# Mutating a minibinder against a ribonuclease P protein

The target is the ribonuclease P protein component from a Chromatiales bacterium.

Target sequence: MVQRHSSEIKIAGKFIQGQGFPRQNRLTQAANFSHVFKHAQRSGDKYFTILYCRNDLNYPRLGLAIAKKRIRYAVARNRLKRIIRNSFRLAKNQLLGVDIVIMARNQSETAVNGDLFASLEQHWRIVVRINQT

Starting binder sequence: DKEEEFREVFEKLIEDKEKFKIAAELIKKRIPDFDLEIDADEPIIILYDPDGEEEPLELPGQALGNLYIDYVEEYGIEEKLEEMIEELAKLLN

Folding the sequences together gives this model.
């Protein structure tokens, strides 16, 4: 049983901000990225391709591009979206100032959840390096 | 390397709306995986959610090049990247 109430967590009488996936963390509109996006970096493994670049905001944004021809069934696409968003929610406080697009590769459709989370966690470690320069 | 060469050619084409439109339509025909629309005037590309449940993803036109690179890697057809470089380079002349 999974209840949908956990995007915010209360600890010691305070919410830990940044565990949800609110609209400001969604990459749903072309921003003026033309200069920054020309320097966008790419990270790929057998499950995902990640495009990422620095933004001038103090929060990350995530967009998902899950193609029907690669992931045929809607239930599989929705499973991948949930896994990606959950992984992003847990990592977003480390991803400050980055715009991210994730493309699913065909092999992600049949991978077990643990392998998908491990792959995403490794991608987040790579992406975080953009903030350490 | 061929990815950097491809990006360089593609980014030059974006500076001219007429050339970008031609280049983008060539690339769109070669990546049937995505339901995408091209607005050459901005420029932007729009990726539609195949389930109709999410808002469309609007990306700068530069993203189309990265989509093509991802496509050739997904299907193991990297030789098509050099062919596309040659086709796009003709538009720069």

All structures and binding effects described here, however plausible, are computed predictions rather than measurements.

## F34N

With F34N in place, the target is predicted to be engaged about as well as by the parent sequence, here the starting binder. The loop phenylalanine lies against the target's A65, A67 and M103. Asparagine keeps the A67 contact and hydrogen-bonds to the backbone of target I66 and K68. Polar bonding may offset the lost hydrophobic contact, and the parent stays.

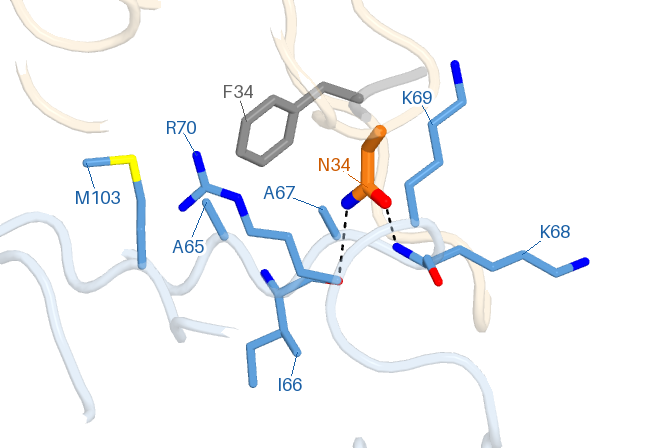
F34N, with the old side chain in gray, the new one in orange and target residues, including A65, I66, A67, K68 and M103, in blue. Throughout, dashed lines are the polar contacts of just the one model drawn; a bond that most other predictions lack is treated as absent in the text.

## E58I and E73G

Together, E58I and E73G leave the binder's predicted affinity essentially unaltered. In strand 3, isoleucine trades target Q29 for F33 and still touches A30, though the backbone hydrogen bond there disappears. In helix 3, glycine gives up the salt bridge to target R42 but retains a backbone bond to R105. These changes may cancel or simply matter little; neither is kept.

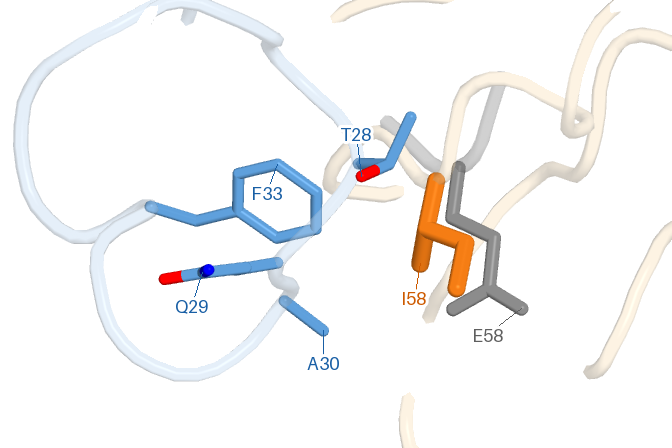
E58I beside target Q29, A30 and F33.

## D41E and E54D

The short version for D41E with E54D: likely better binding. Binder position 41 has no persistent target contact with either side chain. In the loop at 54, glutamate pairs with target R85, whereas the shorter aspartate pairs with both K81 and R85. That is an attractive explanation, though the mutations are not tested apart. Both enter the parent sequence.

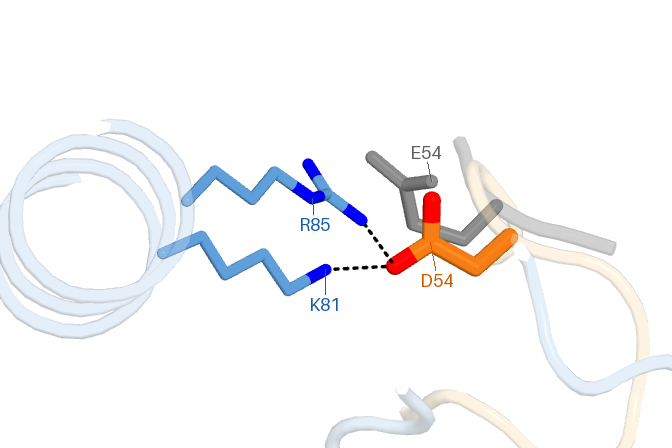
E54D beside target K81 and R85.

## E74N

The predicted effect of E74N on affinity is beneficial. This helix 3 glutamate rests against target R70 and R105, forms a salt bridge with R105 and hydrogen-bonds to the backbone of N106. Asparagine loses the salt bridge, keeps the rest and adds a further hydrogen bond to N106. An amide, able to donate as well as accept, seems to suit this spot. E74N is carried forward.

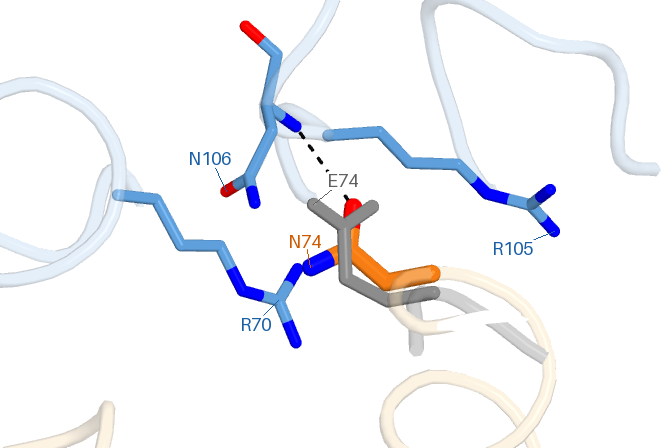
E74N among target R70, R105 and N106.

## L67Y and E73R

The candidate with L67Y and E73R is a large predicted regression from the parent sequence. No reliable complex emerges, so only the old contacts can guide us. In helix 3, L67 sits against target M103, and E73 pairs with target R42 and R105. Tyrosine may crowd the methionine, while arginine would put positive charge among positive charges. Both are dropped.

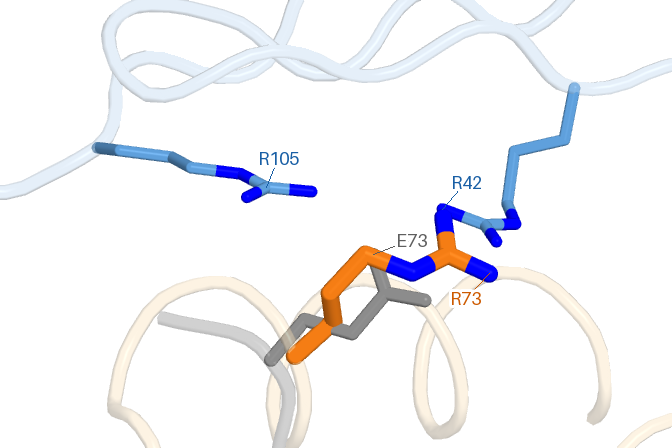
E73R near target R42 and R105, with the variant laid onto the parent's pose.

## D51Q

With D51Q, the modelled association with the target seems to deteriorate. The loop aspartate forms a salt bridge with target R77. Glutamine hydrogen-bonds to R77 and N78 and touches target A74, so it is hardly short of partners. Apparently neutral contacts cannot replace a negative charge beside this basic helix, and D51 stays.

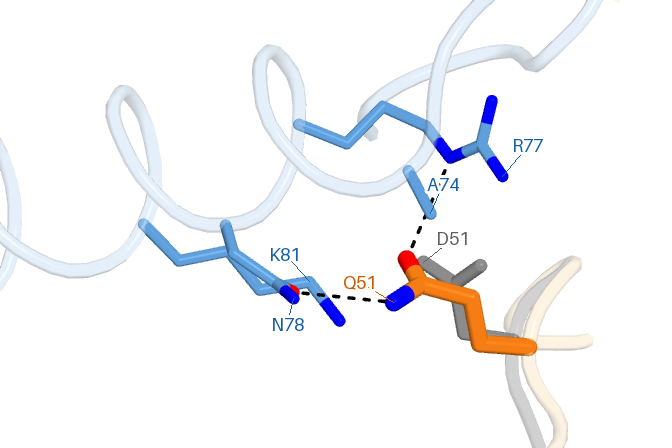
D51Q beside target A74, R77, N78 and K81.

## E58N and D70P

With E58N and D70P in place, the target is predicted to be engaged far less well, and the binder cannot be placed with confidence. In the parent, E58 touches target A30, while D70 hydrogen-bonds to target T49, lies against M103 and pairs with R70 and R105. Proline would remove that carboxylate and probably distort helix 3, although E58N may contribute. Neither is retained.

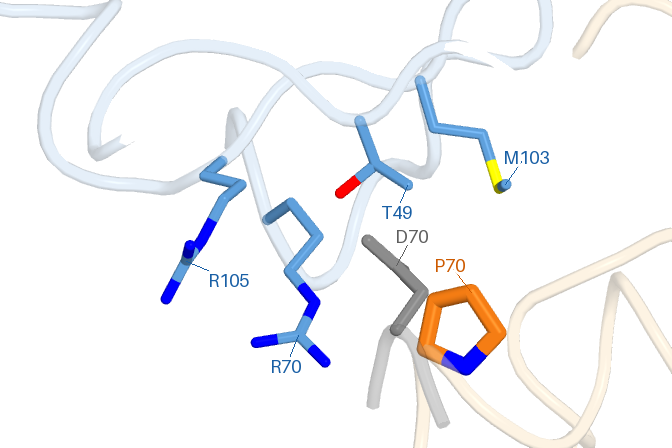
D70P near target T49, R70, M103 and R105.

## D49H

Within the binder, D49H sharply decreases predicted affinity. The loop aspartate pairs with target K81; histidine instead lies against target L64 and hydrogen-bonds to its backbone. Binder D51 picks up K81, but the distant N74 loses a hydrogen bond to target N106. This single mutation suggests that a small acid matters at 49, so the parent keeps it.

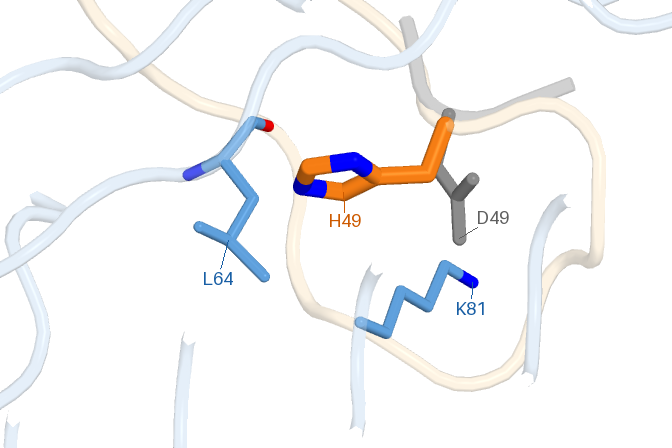
D49H beside target L64 and K81.

## P56L and L57N

For P56L with L57N, the short version is that binding is likely much worse. The loop proline only grazes target T28, and leucine finds no lasting partner. In strand 3, L57 rests on target G63, whereas asparagine merely brushes L27 and L64. The binder shifts, and D54 loses its salt bridges to target K81 and R85. Either lost rigidity or lost hydrophobic contact could be responsible. The pair is discarded.

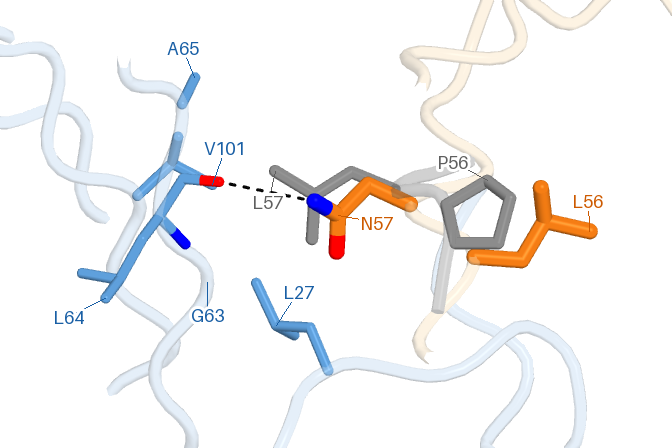
P56L and L57N near target L27, G63, L64, A65 and V101.

## L47N and P56N

The expected effect of L47N with P56N is strongly detrimental, with no dependable binding geometry. The old contacts explain little: L47, in strand 2, only skims target A65, as P56 does T28. Perhaps these residues support the binder's own shape, which flexible, polar replacements would weaken. The parent is unchanged.

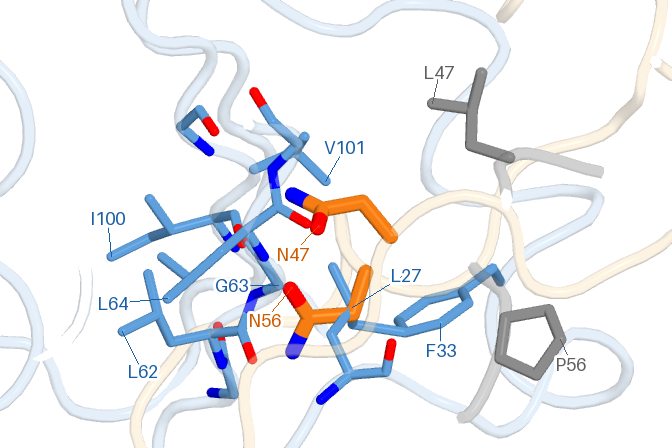
L47N and P56N near target L27, G63, L64, A65 and V101, with the variant laid onto the parent's pose.

## I69W and Y75K

The candidate carrying I69W and Y75K is a predicted step back from the parent sequence. Tryptophan leans on target R42 from helix 3, as isoleucine does. Lysine loses the tyrosine's faint contact with target R70 and N106. Extra bulk, or positive charge near a basic surface, might be the cost, but the contacts do not settle it. Neither mutation stays.

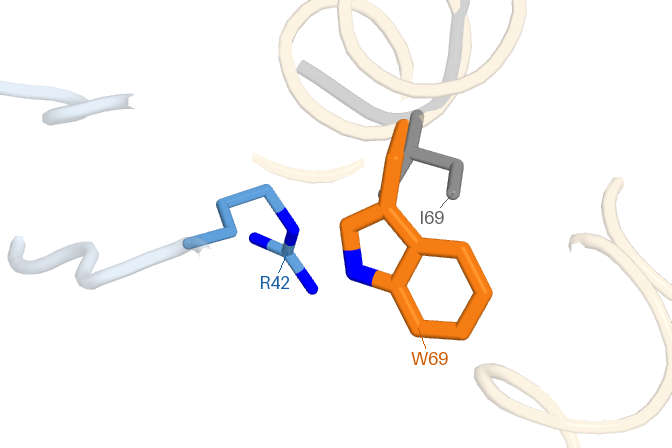
I69W beside target R42.

## I69L and N74E

With I69L and N74E, the computed association seems to deteriorate greatly. Leucine preserves the contact with target R42. The restored glutamate regains its salt bridge to target R105 but loses the additional hydrogen bond to N106, and binder D70 stops pairing with R105. The acids may compete for that arginine. This agrees with the earlier gain from E74N, though I69L may share the blame. Both are set aside.

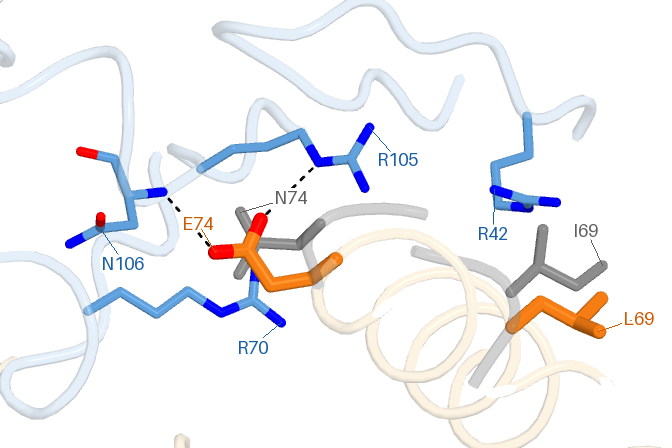
N74E and I69L near target R42, R70, R105 and N106.

## E79D

With E79D in place, predicted engagement of the target matches that of the parent sequence. Neither acid makes sustained target contact from this position in helix 4. Shortening the side chain while keeping its charge presumably changes little, and E79 remains.

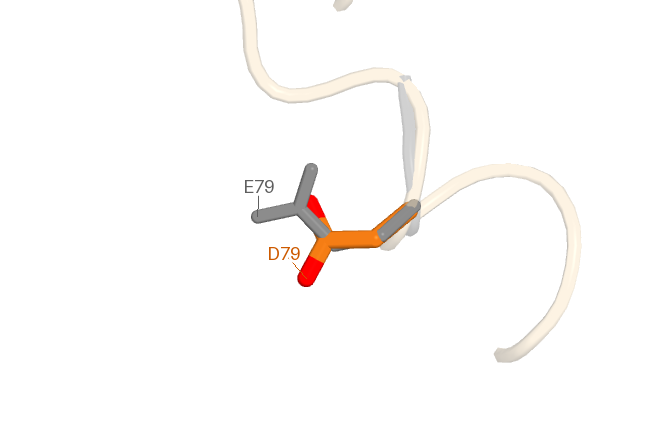
E79D, with no target residue close enough to be drawn.

## F34L and L59R

Combining F34L with L59R greatly decreases predicted affinity and leaves the binder's placement uncertain. In the parent, F34 covers target A65, A67, R70 and M103, while L59 in strand 3 lightly meets V101. Since asparagine was tolerated at 34, the ring is not always essential. An arginine beside hydrophobic target surface is a plausible culprit, but leucine also lacks asparagine's hydrogen bonding. Neither is adopted.

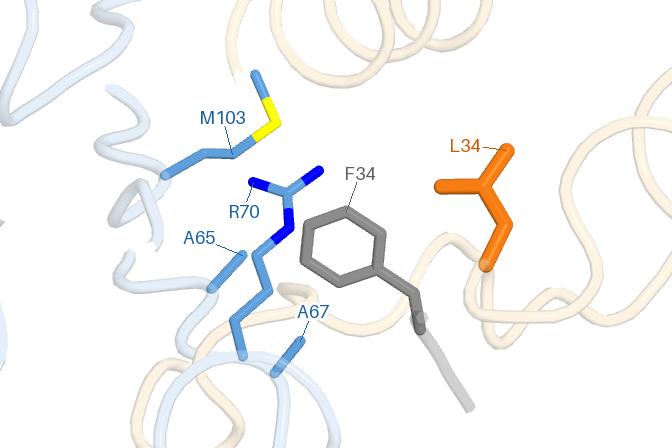
F34L near target A65, A67, R70 and M103, with the variant laid onto the parent's pose.

## P50N and E73F

In short, P50N with E73F likely makes binding much worse, and no trustworthy arrangement is found. P50 normally nestles against target K68 and R77, and may hold its acidic neighbours in position. Phenylalanine at 73 cannot form the glutamate's salt bridges to target R42 and R105. Because an earlier candidate tolerated glycine there, lost charge may not be the whole story. The parent stands.

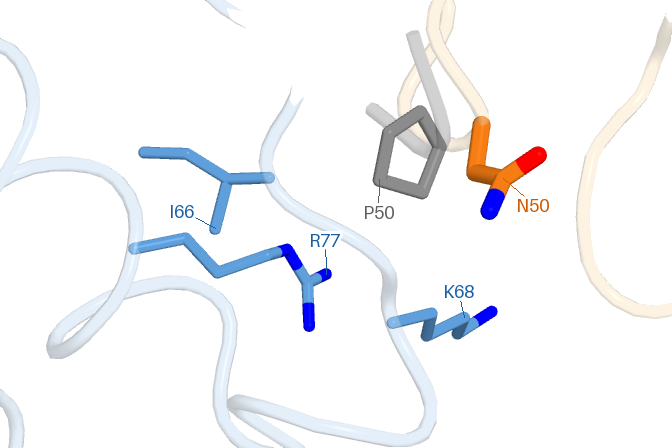
P50N near target I66, K68 and R77.

## E58Y and N66F

The predicted effect of E58Y with N66F on affinity is favorable. Tyrosine exchanges the glutamate's contact with target A30 for packing and a hydrogen bond with Q29. In helix 3, N66 touches only target L51, whereas phenylalanine spans F37, A40, R42 and L51, plausibly filling a largely hydrophobic patch. Binder R7 also leaves its like-charge encounter with R42 and hydrogen-bonds to the backbone of A40. The credit cannot be divided, and both mutations join the parent sequence.

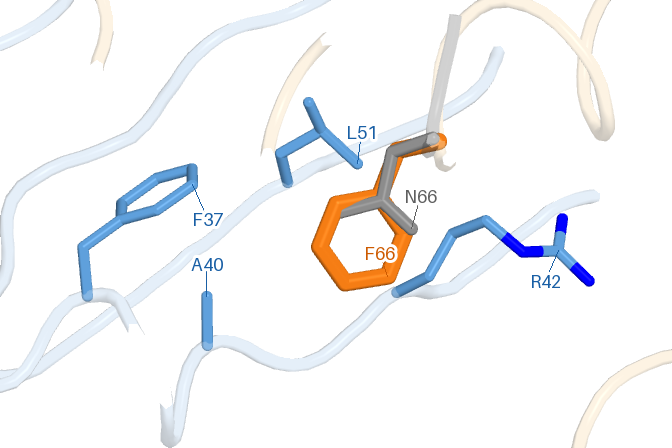
N66F among target F37, A40, R42 and L51.

## E55Q and Y71L

The E55Q and Y71L candidate marks a steep predicted decline from the parent sequence. The loop glutamate rests on target T28; glutamine only brushes T28 and R85. In helix 3, leucine loses the tyrosine's marginal contact with target R70. The binder moves, separating F66 from target R42 and breaking R7's bond to A40. The small local changes do not readily explain this movement. Both mutations are rejected.

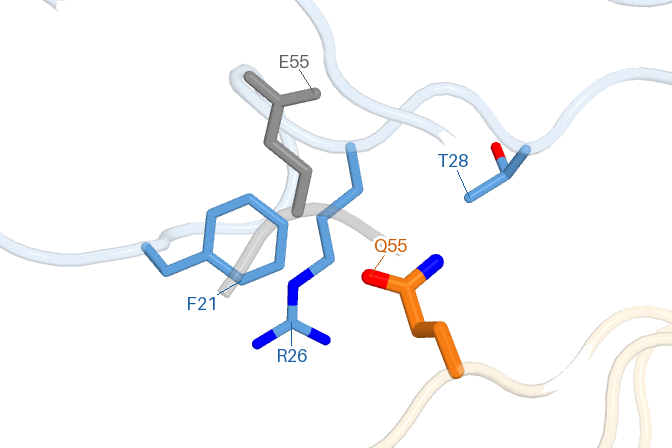
E55Q near target F21, R26 and T28, with the old binder laid onto the new pose.

## E3I

With E3I, the modelled association seems to hold. The helix 1 glutamate forms a salt bridge with target R42, which isoleucine scarcely reaches. That bridge appears dispensable, perhaps because binder E73 also pairs with R42 in the parent. With nothing gained, E3 stays.

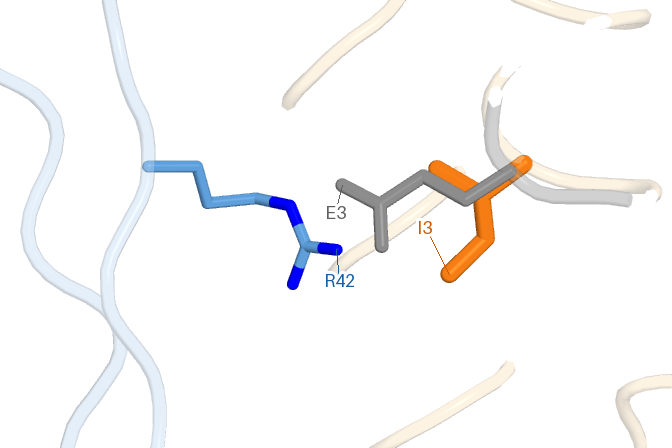
E3I beside target R42.

## The resulting binder

The best design carries D41E, E54D, E58Y, N66F and E74N. It is predicted to bind far better than the starting binder, with a confidently modelled interface.

Final binder sequence: DKEEEFREVFEKLIEDKEKFKIAAELIKKRIPDFDLEIDAEEPIIILYDPDGEDEPLYLPGQALGFLYIDYVENYGIEEKLEEMIEELAKLLN

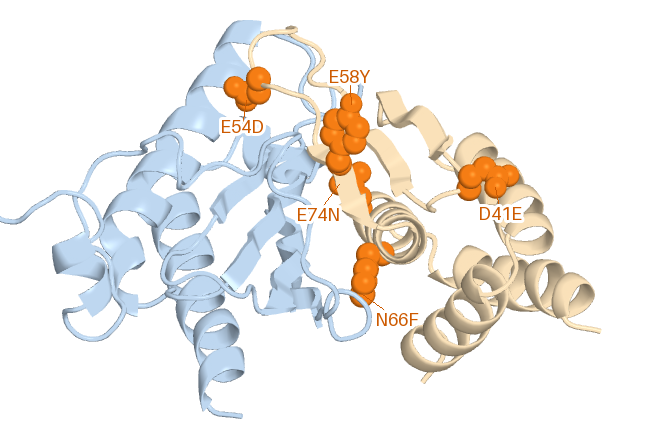
The whole final complex, with the target in pale blue, the binder in pale orange and side chains that differ from the start as orange spheres.

## What the target wants

The predictions favor acids facing the target's basic helix: binder D49 at K81, D51 at R77, and D54 at K81 and R85. Single mutations support D49 and D51 directly, with new hydrogen bonds failing to compensate for the lost charge. In helix 3, binder D70 and E73 meet target R42, R70 and R105, but position 74 does better with a neutral amide that bonds to target N106.

Between these charged regions, the models favor nonpolar contact: binder F66 across target F37, A40, R42 and L51, P60 against F33 and F37, L57 against G63, and L67 against M103. Binder Y58 adds a hydrogen bond to target Q29, though its benefit is seen only together with F66. Position 34 accepts either phenylalanine or asparagine, and the acid at 3 appears optional.

The predictions argue against neutralizing the loop acids at 49 and 51. More tentatively, since the evidence comes from paired mutations, they disfavor adding positive charge near this basic surface, putting proline into helix 3, replacing P50 or P56, and making L47, L57 or L59 polar.